# Reading a minibinder interface on a carrot SCP domain protein

The binder covers a mixed surface on the SCP domain-containing protein from Daucus carota subsp. sativus: an exposed strand edge, a hydrophobic patch beside it, and a rim of largely polar loops. The structures and binding effects described here may be plausible, but all are computed and none is measured.

Target sequence: MARLHLLSLSLIVLSISYSSLSQGPPRPQLRANAQAFLDAHNNARAKVGVLPLKWSAILESNTSLVFQNQSGLRSCSFAKLSGTTYGVNLIWTTGPLVSPQEAVTSWVAANKYYNFAHNSCLSGQQCGGYTQVVWNESLELGCAQGLCADSALTICIYNPPGNTVGEKPY

Starting binder, 67 residues: MRFIFAITLPNLDPDKFDDIFDFMKELMREIRKSHGNDEKDRALIEAFQEKVKKNGDYDLFAFLLRE

Predicted complex (target, then binder):
Amino acid sequence: MARLHLLSLSLIVLSISYSSLSQGPPRPQLRANAQAFLDAHNNARAKVGVLPLKWSAILESNTSLVFQNQSGLRSCSFAKLSGTTYGVNLIWTTGPLVSPQEAVTSWVAANKYYNFAHNSCLSGQQCGGYTQVVWNESLELGCAQGLCADSALTICIYNPPGNTVGEKPY
Amino acid sequence: MRFIFAITLPNLDPDKFDDIFDFMKELMREIRKSHGNDEKDRALIEAFQEKVKKNGDYDLFAFLLRE
């Protein structure tokens, strides 16, 4: 009876140790809006076999500079991003901000006009919002939302920038 | 909300963004003045899209109308 109890205890200990080894250290949690932007991008990227973007607090901070212009006739300005080389998607709305999911859905909606075989967009349409979302060589994402006088702006920036002329997104 | 404008540039150009931003602010002012007149709002949006196109930059998706 005592030898059988020792074997049972050994199995329990191994079980506990194995469970502990399957868990990595805690990772910083993204804010809900940041995670929603990232998930929506990475859902679209997964559909075409492109690796997920990573969130960048640096890119997020850079996008937020658009909203720091509080003077004059403009409450928002891209002037503080001068000299940077990012890809850009934005949504401008009347009324309240769109959700992160609505913003990404609006950009991805252009996929119905995109011809991958020819790397072309249906005449009269624009596909750059979609092709930037699924741009394989873009690695990092940062987004911000805010009010600009009497409208709402949502902006995402991408590093490296996508939409290089003549190149396919994936 | 009544309108959603989706805008993309393949390369960041702050001066071009700020110019488009000024055009969009004027458009929003005119849409508010229309008090929800759908035919007037559609005409304003079409004129805006042509103005952006005339200034030589595609990759700008300037209009989604929601009902």

At the outset, the binder's first strand and its flanking residues pair with the target through backbone hydrogen bonds to Thr94, Trp92, Leu90, Val88 and Tyr86. The following binder loop lies over target Phe78, and the helix leans on target Trp92. Each mutant is compared with the parent sequence, meaning the best design up to that point.

## The strand edge and its surroundings

F3Y + I4Y is predicted to be harmless, with no real gain either. Binder position 3 holds target Thr94 through its backbone, which tyrosine does just as phenylalanine does. In the strand, binder Tyr4 keeps the isoleucine's contacts with target Ile91 and Thr93, while trading Val98 for a hydrogen bond to Ser106. The exchange may simply break even, and the parent sequence stays.

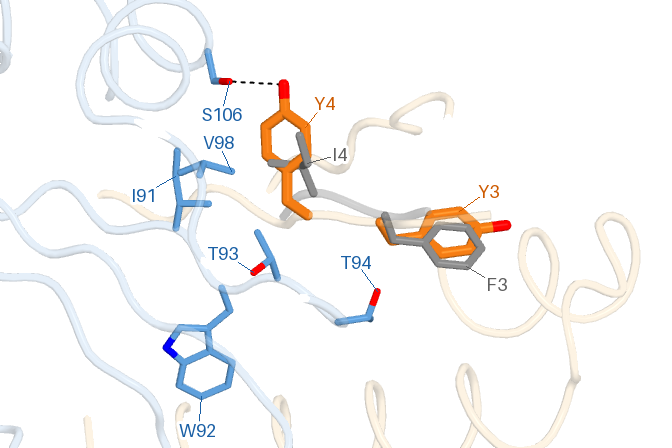
F3Y + I4Y beside target Ile91, Thr93, Thr94, Val98 and Ser106, with old side chains gray, new ones orange and target residues blue. Only one of the repeated predictions is pictured each time, with dashes for its possible hydrogen bonds; the text goes by what most predictions agree on, which may be fewer bonds.

With P10A, computed binding holds level. Binder Pro10, just past the strand, rests against target Asn163, whereas alanine only grazes Tyr86, Gly162 and Asn163. The proline's contact seems dispensable in this parent sequence, but the swap is not adopted.

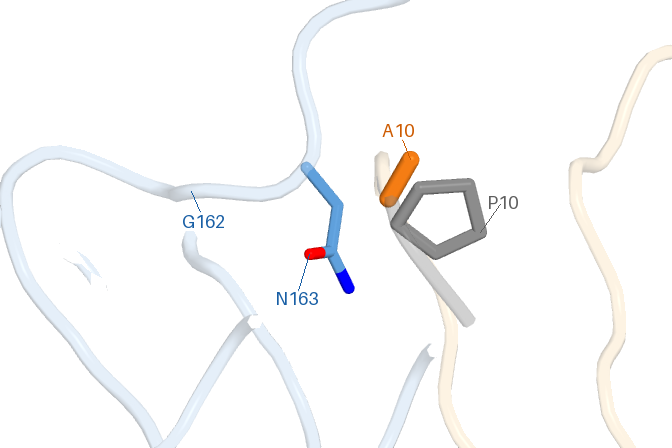
P10A next to target Gly162 and Asn163.

F61D leaves predicted affinity essentially unchanged. In the binder's second strand, aspartate lies against target Gln126 as the phenylalanine does. Since a small acid can replace an aromatic ring, this polar spot probably asks for little in particular. Phe61 stays.

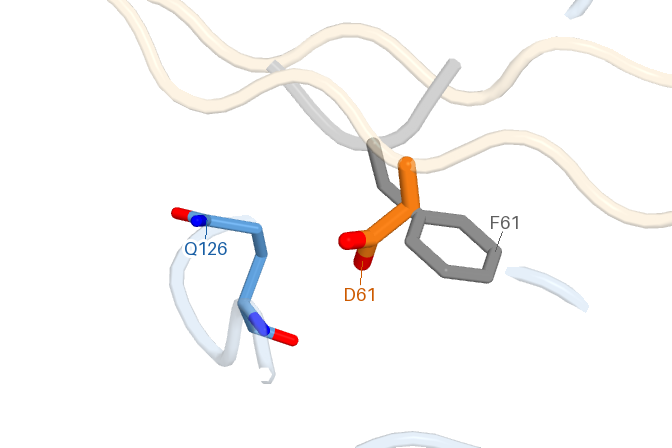
F61D with target Gln126.

P10E + R32Q is also predicted to be harmless. Binder Glu10 keeps the contact with target Asn163, while Gln32 in the binder helix gives up the arginine's salt bridge to target Asp150 and merely brushes Thr94. Binder Phe3 also loses its hydrogen bonds to target Thr94. Exposed polar interactions compete with water, which may be why these losses are tolerated. Neither swap is kept.

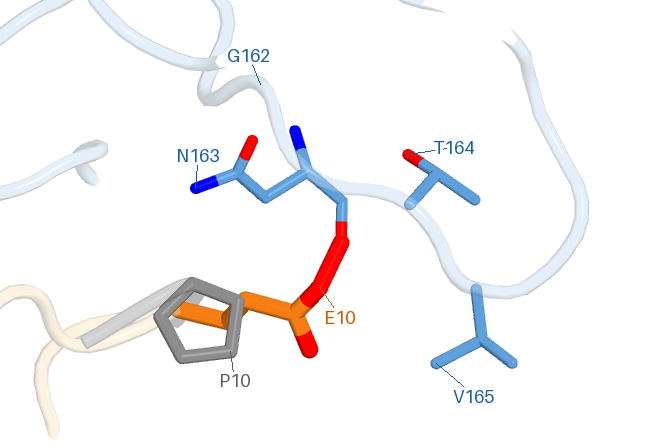
P10E beside the target stretch from Gly162 to Val165.

For R2K + L9I, predicted affinity increases. Near the binder's N-terminus, Arg2 hardly reaches target Thr94, but Lys2 lies against Thr93 and forms a salt bridge with Glu102. Binder Ile9 keeps the backbone pairing with target Val88 and adds side-chain contact with Val88 and Phe78. Isoleucine's branched shape suits a strand and may fit this hydrophobic patch better. Either swap could be responsible, and both enter the parent sequence.

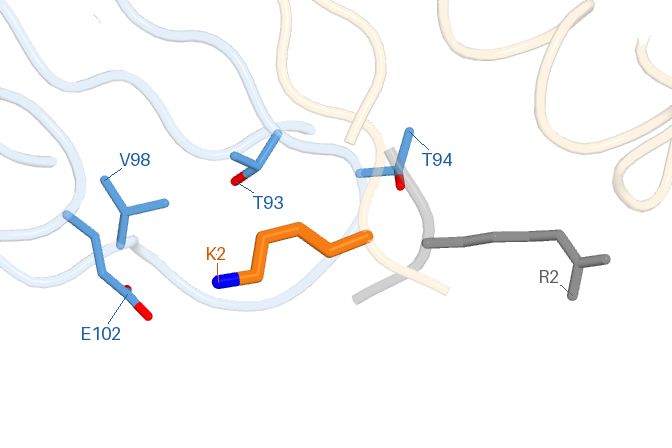
R2K with target Thr93, Thr94, Val98 and Glu102.

## The loop after the first strand

L12V + L60K is predicted to be very harmful. In the parent sequence, binder Leu12 nestles among target Phe78, Leu81 and Val88 and bonds to the Tyr86 backbone, while binder Leu60, in another loop, makes no lasting contact. The mutant cannot be placed reliably on the target, so there are no new contacts to interpret. Shortening Leu12 is the natural suspect, though this pair cannot establish that. Both swaps are dropped.

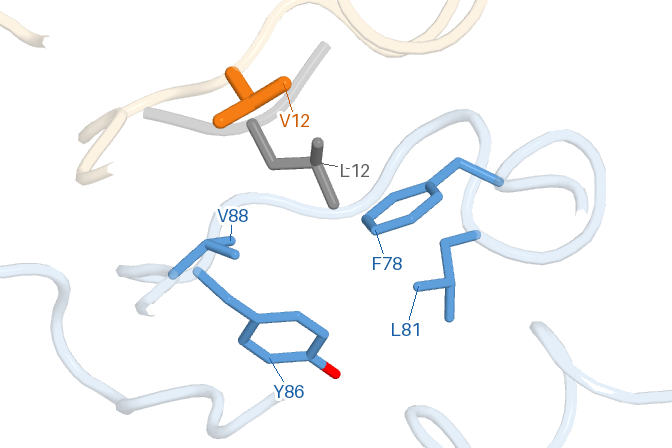
L12V at target Phe78, Leu81, Tyr86 and Val88.

Computed binding goes up sharply with N11K + D18F. Binder Asn11 only skims target Thr85 and Tyr86. The longer Lys11 lies along Thr85 and Pro161 and hydrogen bonds to Thr164 and the Gly162 backbone, using both its hydrocarbon stem and its amino tip. Farther along the binder loop, Phe18 gives up the aspartate's hydrogen bonds to target Ser77 and Phe78 and makes only glancing contact with Phe78. The contacts suggest lysine as the source of the gain, but it is not tested alone. Both swaps are carried forward.

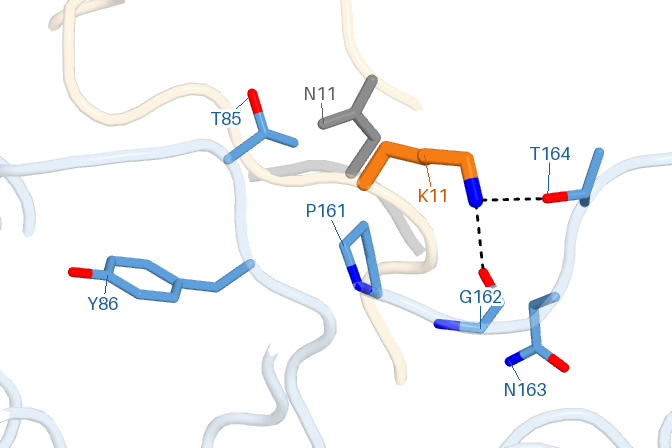
N11K among target Thr85, Tyr86 and Pro161 through Thr164.

## The face around target Trp92

M28A is predicted to be helpful. In the binder helix, Met28 touches target Trp92 and Thr94, while alanine touches only Trp92. Meanwhile binder Lys25 comes to rest on that tryptophan, and binder Asp19 gains a hydrogen bond to the target Phe78 backbone. A small, helix-favoring residue may let the helix settle more comfortably, even with less contact of its own. Ala28 joins the parent sequence.

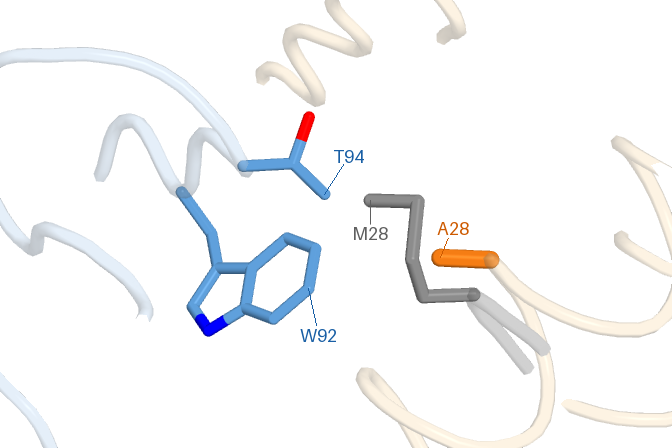
M28A facing target Trp92 and Thr94.

With F5L, predicted affinity decreases. Binder Phe5 both pairs with the backbone of target Trp92 and lies against that residue, but leucine retains only the backbone pairing. Binder Ile9 and Leu12 also slip off target Phe78. A broad aromatic ring probably meets the tryptophan better than leucine can, and Phe5 stays.

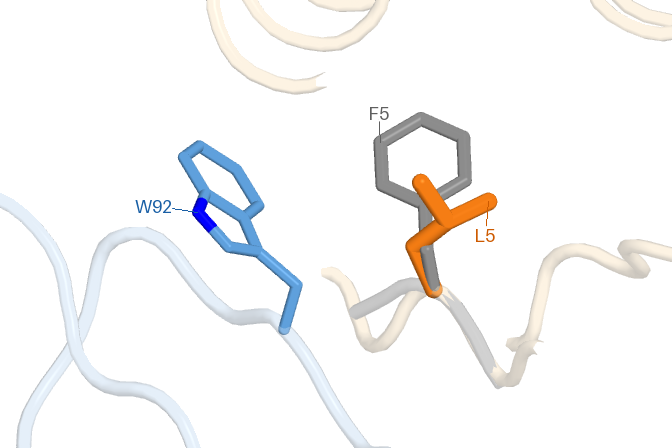
F5L beside target Trp92.

F5L + F21M sends computed binding down steeply. Binder Leu5 again loses side-chain contact with target Trp92. In the binder helix, Met21 keeps the phenylalanine's contacts with target Cys76, Ser77 and Leu153, but exchanges Phe78 for Cys148. Binder Lys11 also loses its hydrogen bonds to target Gly162 and Thr164. The drop exceeds that of F5L alone, suggesting that flexible methionine is a poor substitute for the ring, at least alongside Leu5. The mutant is set aside.

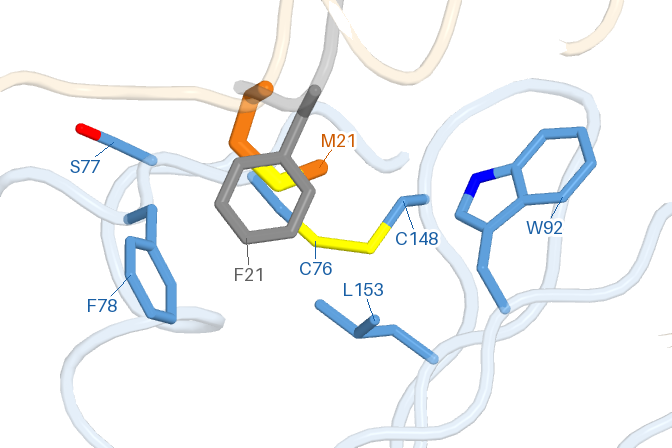
F21M with target Cys76, Ser77, Phe78, Trp92, Cys148 and Leu153.

## The binder loop from Pro10 to Pro14

L12V alone is predicted to be strongly harmful. Binder Val12 preserves the backbone bond to target Tyr86 but, being a carbon shorter than leucine, no longer reaches Phe78 and Val88. Next door, binder Lys11 lets go of target Pro161, Gly162 and Thr164. Leu12 thus appears to anchor the loop, and it is retained. Its loss could also account for the earlier result with L12V + L60K.

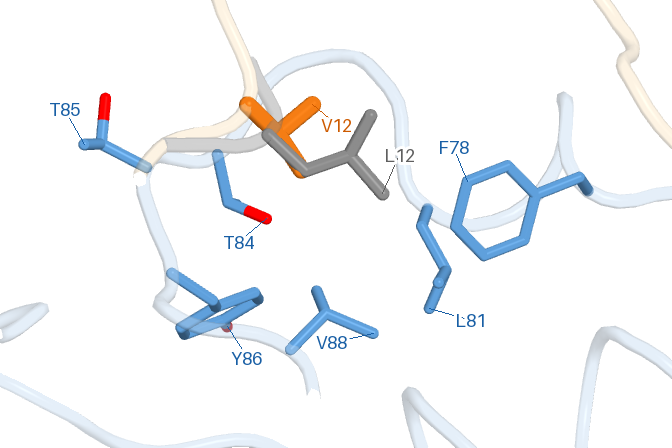
L12V near target Phe78, Leu81, Thr84 through Tyr86, and Val88.

Predicted affinity decreases greatly with F5L + P14A. Binder Pro14 sits against target Leu81, Ser82, Thr84 and Tyr86, whereas alanine meets only Gly83. Binder Leu5 again lacks side-chain contact with target Trp92, and the hydrogen bonds of binder Lys11 disappear. As the effect is larger than for F5L alone, the proline probably contributes by filling this site and stiffening the loop. Neither swap is kept.

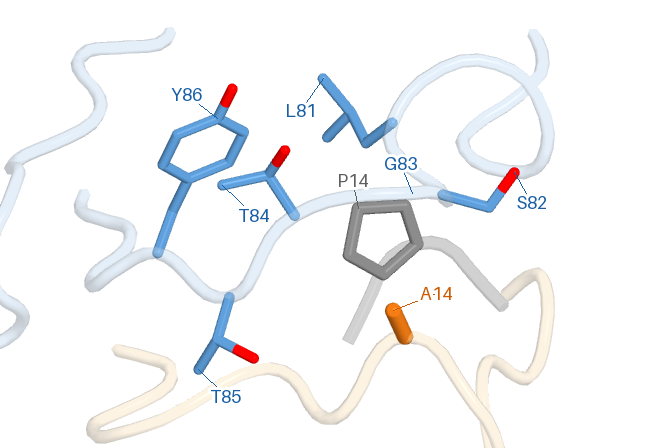
P14A against the target loop from Leu81 to Tyr86.

For P10A + L60K, computed binding goes far down. Binder Ala10 exchanges the proline's firm contact with target Asn163 for faint ones around Tyr86, Gly87 and Pro161 through Asn163. Binder Lys60 reaches target Gly128, which the leucine does not, but binder Lys11 again loses its hydrogen bonds. This pair alone cannot show which swap causes the drop, and the parent sequence stands.

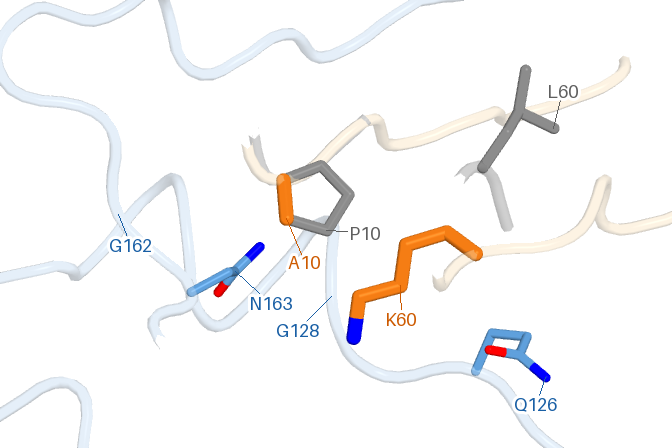
P10A + L60K with target Gln126, Gly128, Gly162 and Asn163.

## The ends of the strand and the helix

F3M is predicted to be harmless. Binder Met3 keeps the phenylalanine's backbone hydrogen bonds to target Thr93 and Thr94 and still lies against Thr94. As with tyrosine earlier, the backbone seems to matter more here than the exact side chain. With nothing gained, Phe3 remains.

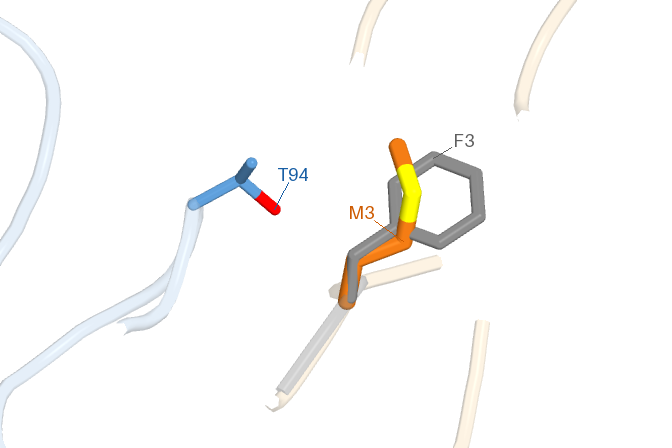
F3M next to target Thr94.

P10A, tried alone on the current parent sequence, is predicted to be very harmful. Binder Ala10 again makes only faint contacts around target Asn163, and binder Lys11 loses its bond to the target Gly162 backbone. This swap is sufficient for a large drop without L60K, yet it is neutral in the starting design. A reasonable inference is that proline's rigid backbone becomes valuable once there is a neighboring lysine to aim. Pro10 stays.

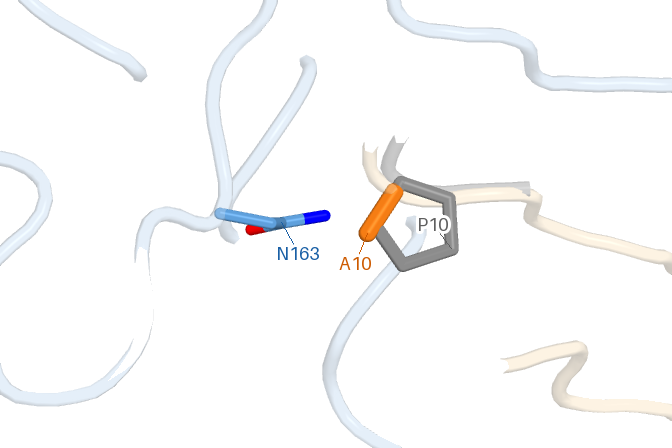
P10A beside target Asn163.

Predicted affinity decreases markedly for F3Q + D22K. Binder Gln3 keeps its hold on target Thr94 but loses the backbone bond to Thr93. Binder position 22, in the helix, has no persistent target contact as either aspartate or lysine, although Asp22 pairs with target Arg74 in the starting design. Elsewhere, binder Ile9, Pro14 and Phe17 lose contact with target Phe78, Tyr86 and Ala79, respectively. Charge reversal near that arginine might contribute, but the local contacts do not explain so large a drop. Both swaps are discarded.

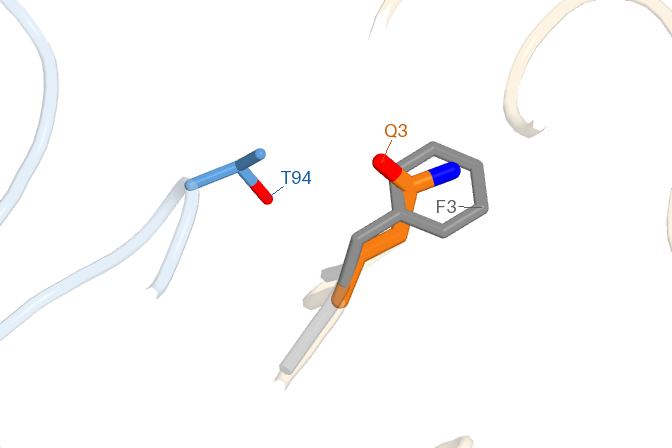
F3Q with target Thr94.

With M24L + Y58H, computed binding goes down. In the binder helix, Leu24 touches target Trp92 just as methionine does. In a binder loop, Tyr58 has a marginal contact with target Phe78 that His58 lacks. Binder Asp19 also loses its hydrogen bonds to target Ser77 and Phe78. The effect may be indirect and cannot be assigned to either swap, so the parent sequence is retained.

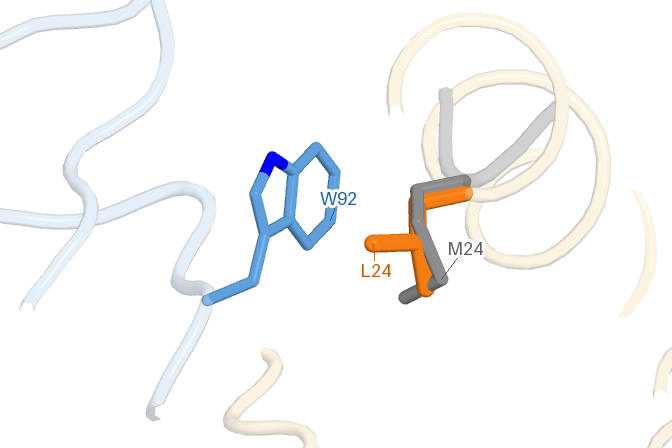
M24L against target Trp92.

## What the target wants

The best design combines R2K + L9I + N11K + D18F + M28A. Its predicted affinity is far higher than that of the starting design, and its interface is modelled with confidence.

Final binder: MKFIFAITIPKLDPDKFFDIFDFMKELAREIRKSHGNDEKDRALIEAFQEKVKKNGDYDLFAFLLRE

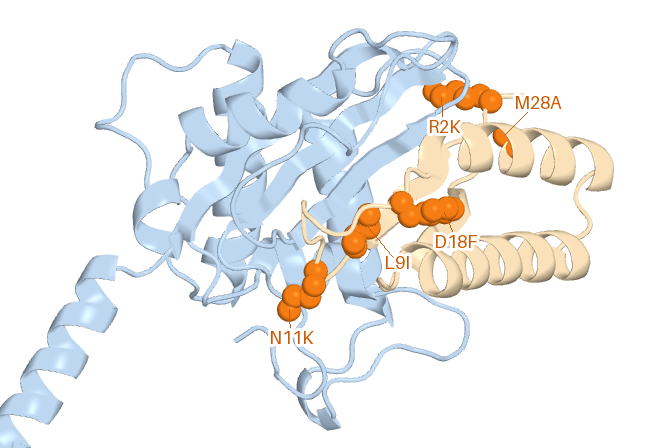
The whole final complex, with the target pale blue, the binder pale orange and side chains that differ from the start shown as orange spheres.

The predictions favor a binder that pairs its backbone along the target from Tyr86 to Thr94 and covers the hydrophobic surface alongside. At target Trp92, they favor an aromatic ring at binder position 5, with Met24 and Lys25 nearby and a small alanine at 28. Around target Phe78 and Val88, the preferred arrangement has binder Ile9, the full reach of Leu12 and the ring of Phe21, with Asp19 supplying hydrogen bonds at the edge.

At the rim, the predictions favor a long hydrogen-bond donor, binder Lys11, reaching target Gly162 and Thr164, with rigid prolines at binder positions 10 and 14. Support for Lys11, Ile9, Phe21 and Pro14 comes from paired swaps, so their individual roles are less certain. Binder position 3 tolerates methionine, and position 61 tolerates aspartate in the starting design.

The swaps to avoid are those that shorten binder Leu12, remove the ring at position 5 or loosen the loop around Lys11. A swap predicted to be harmless in one parent sequence also needs checking again once its neighbors change.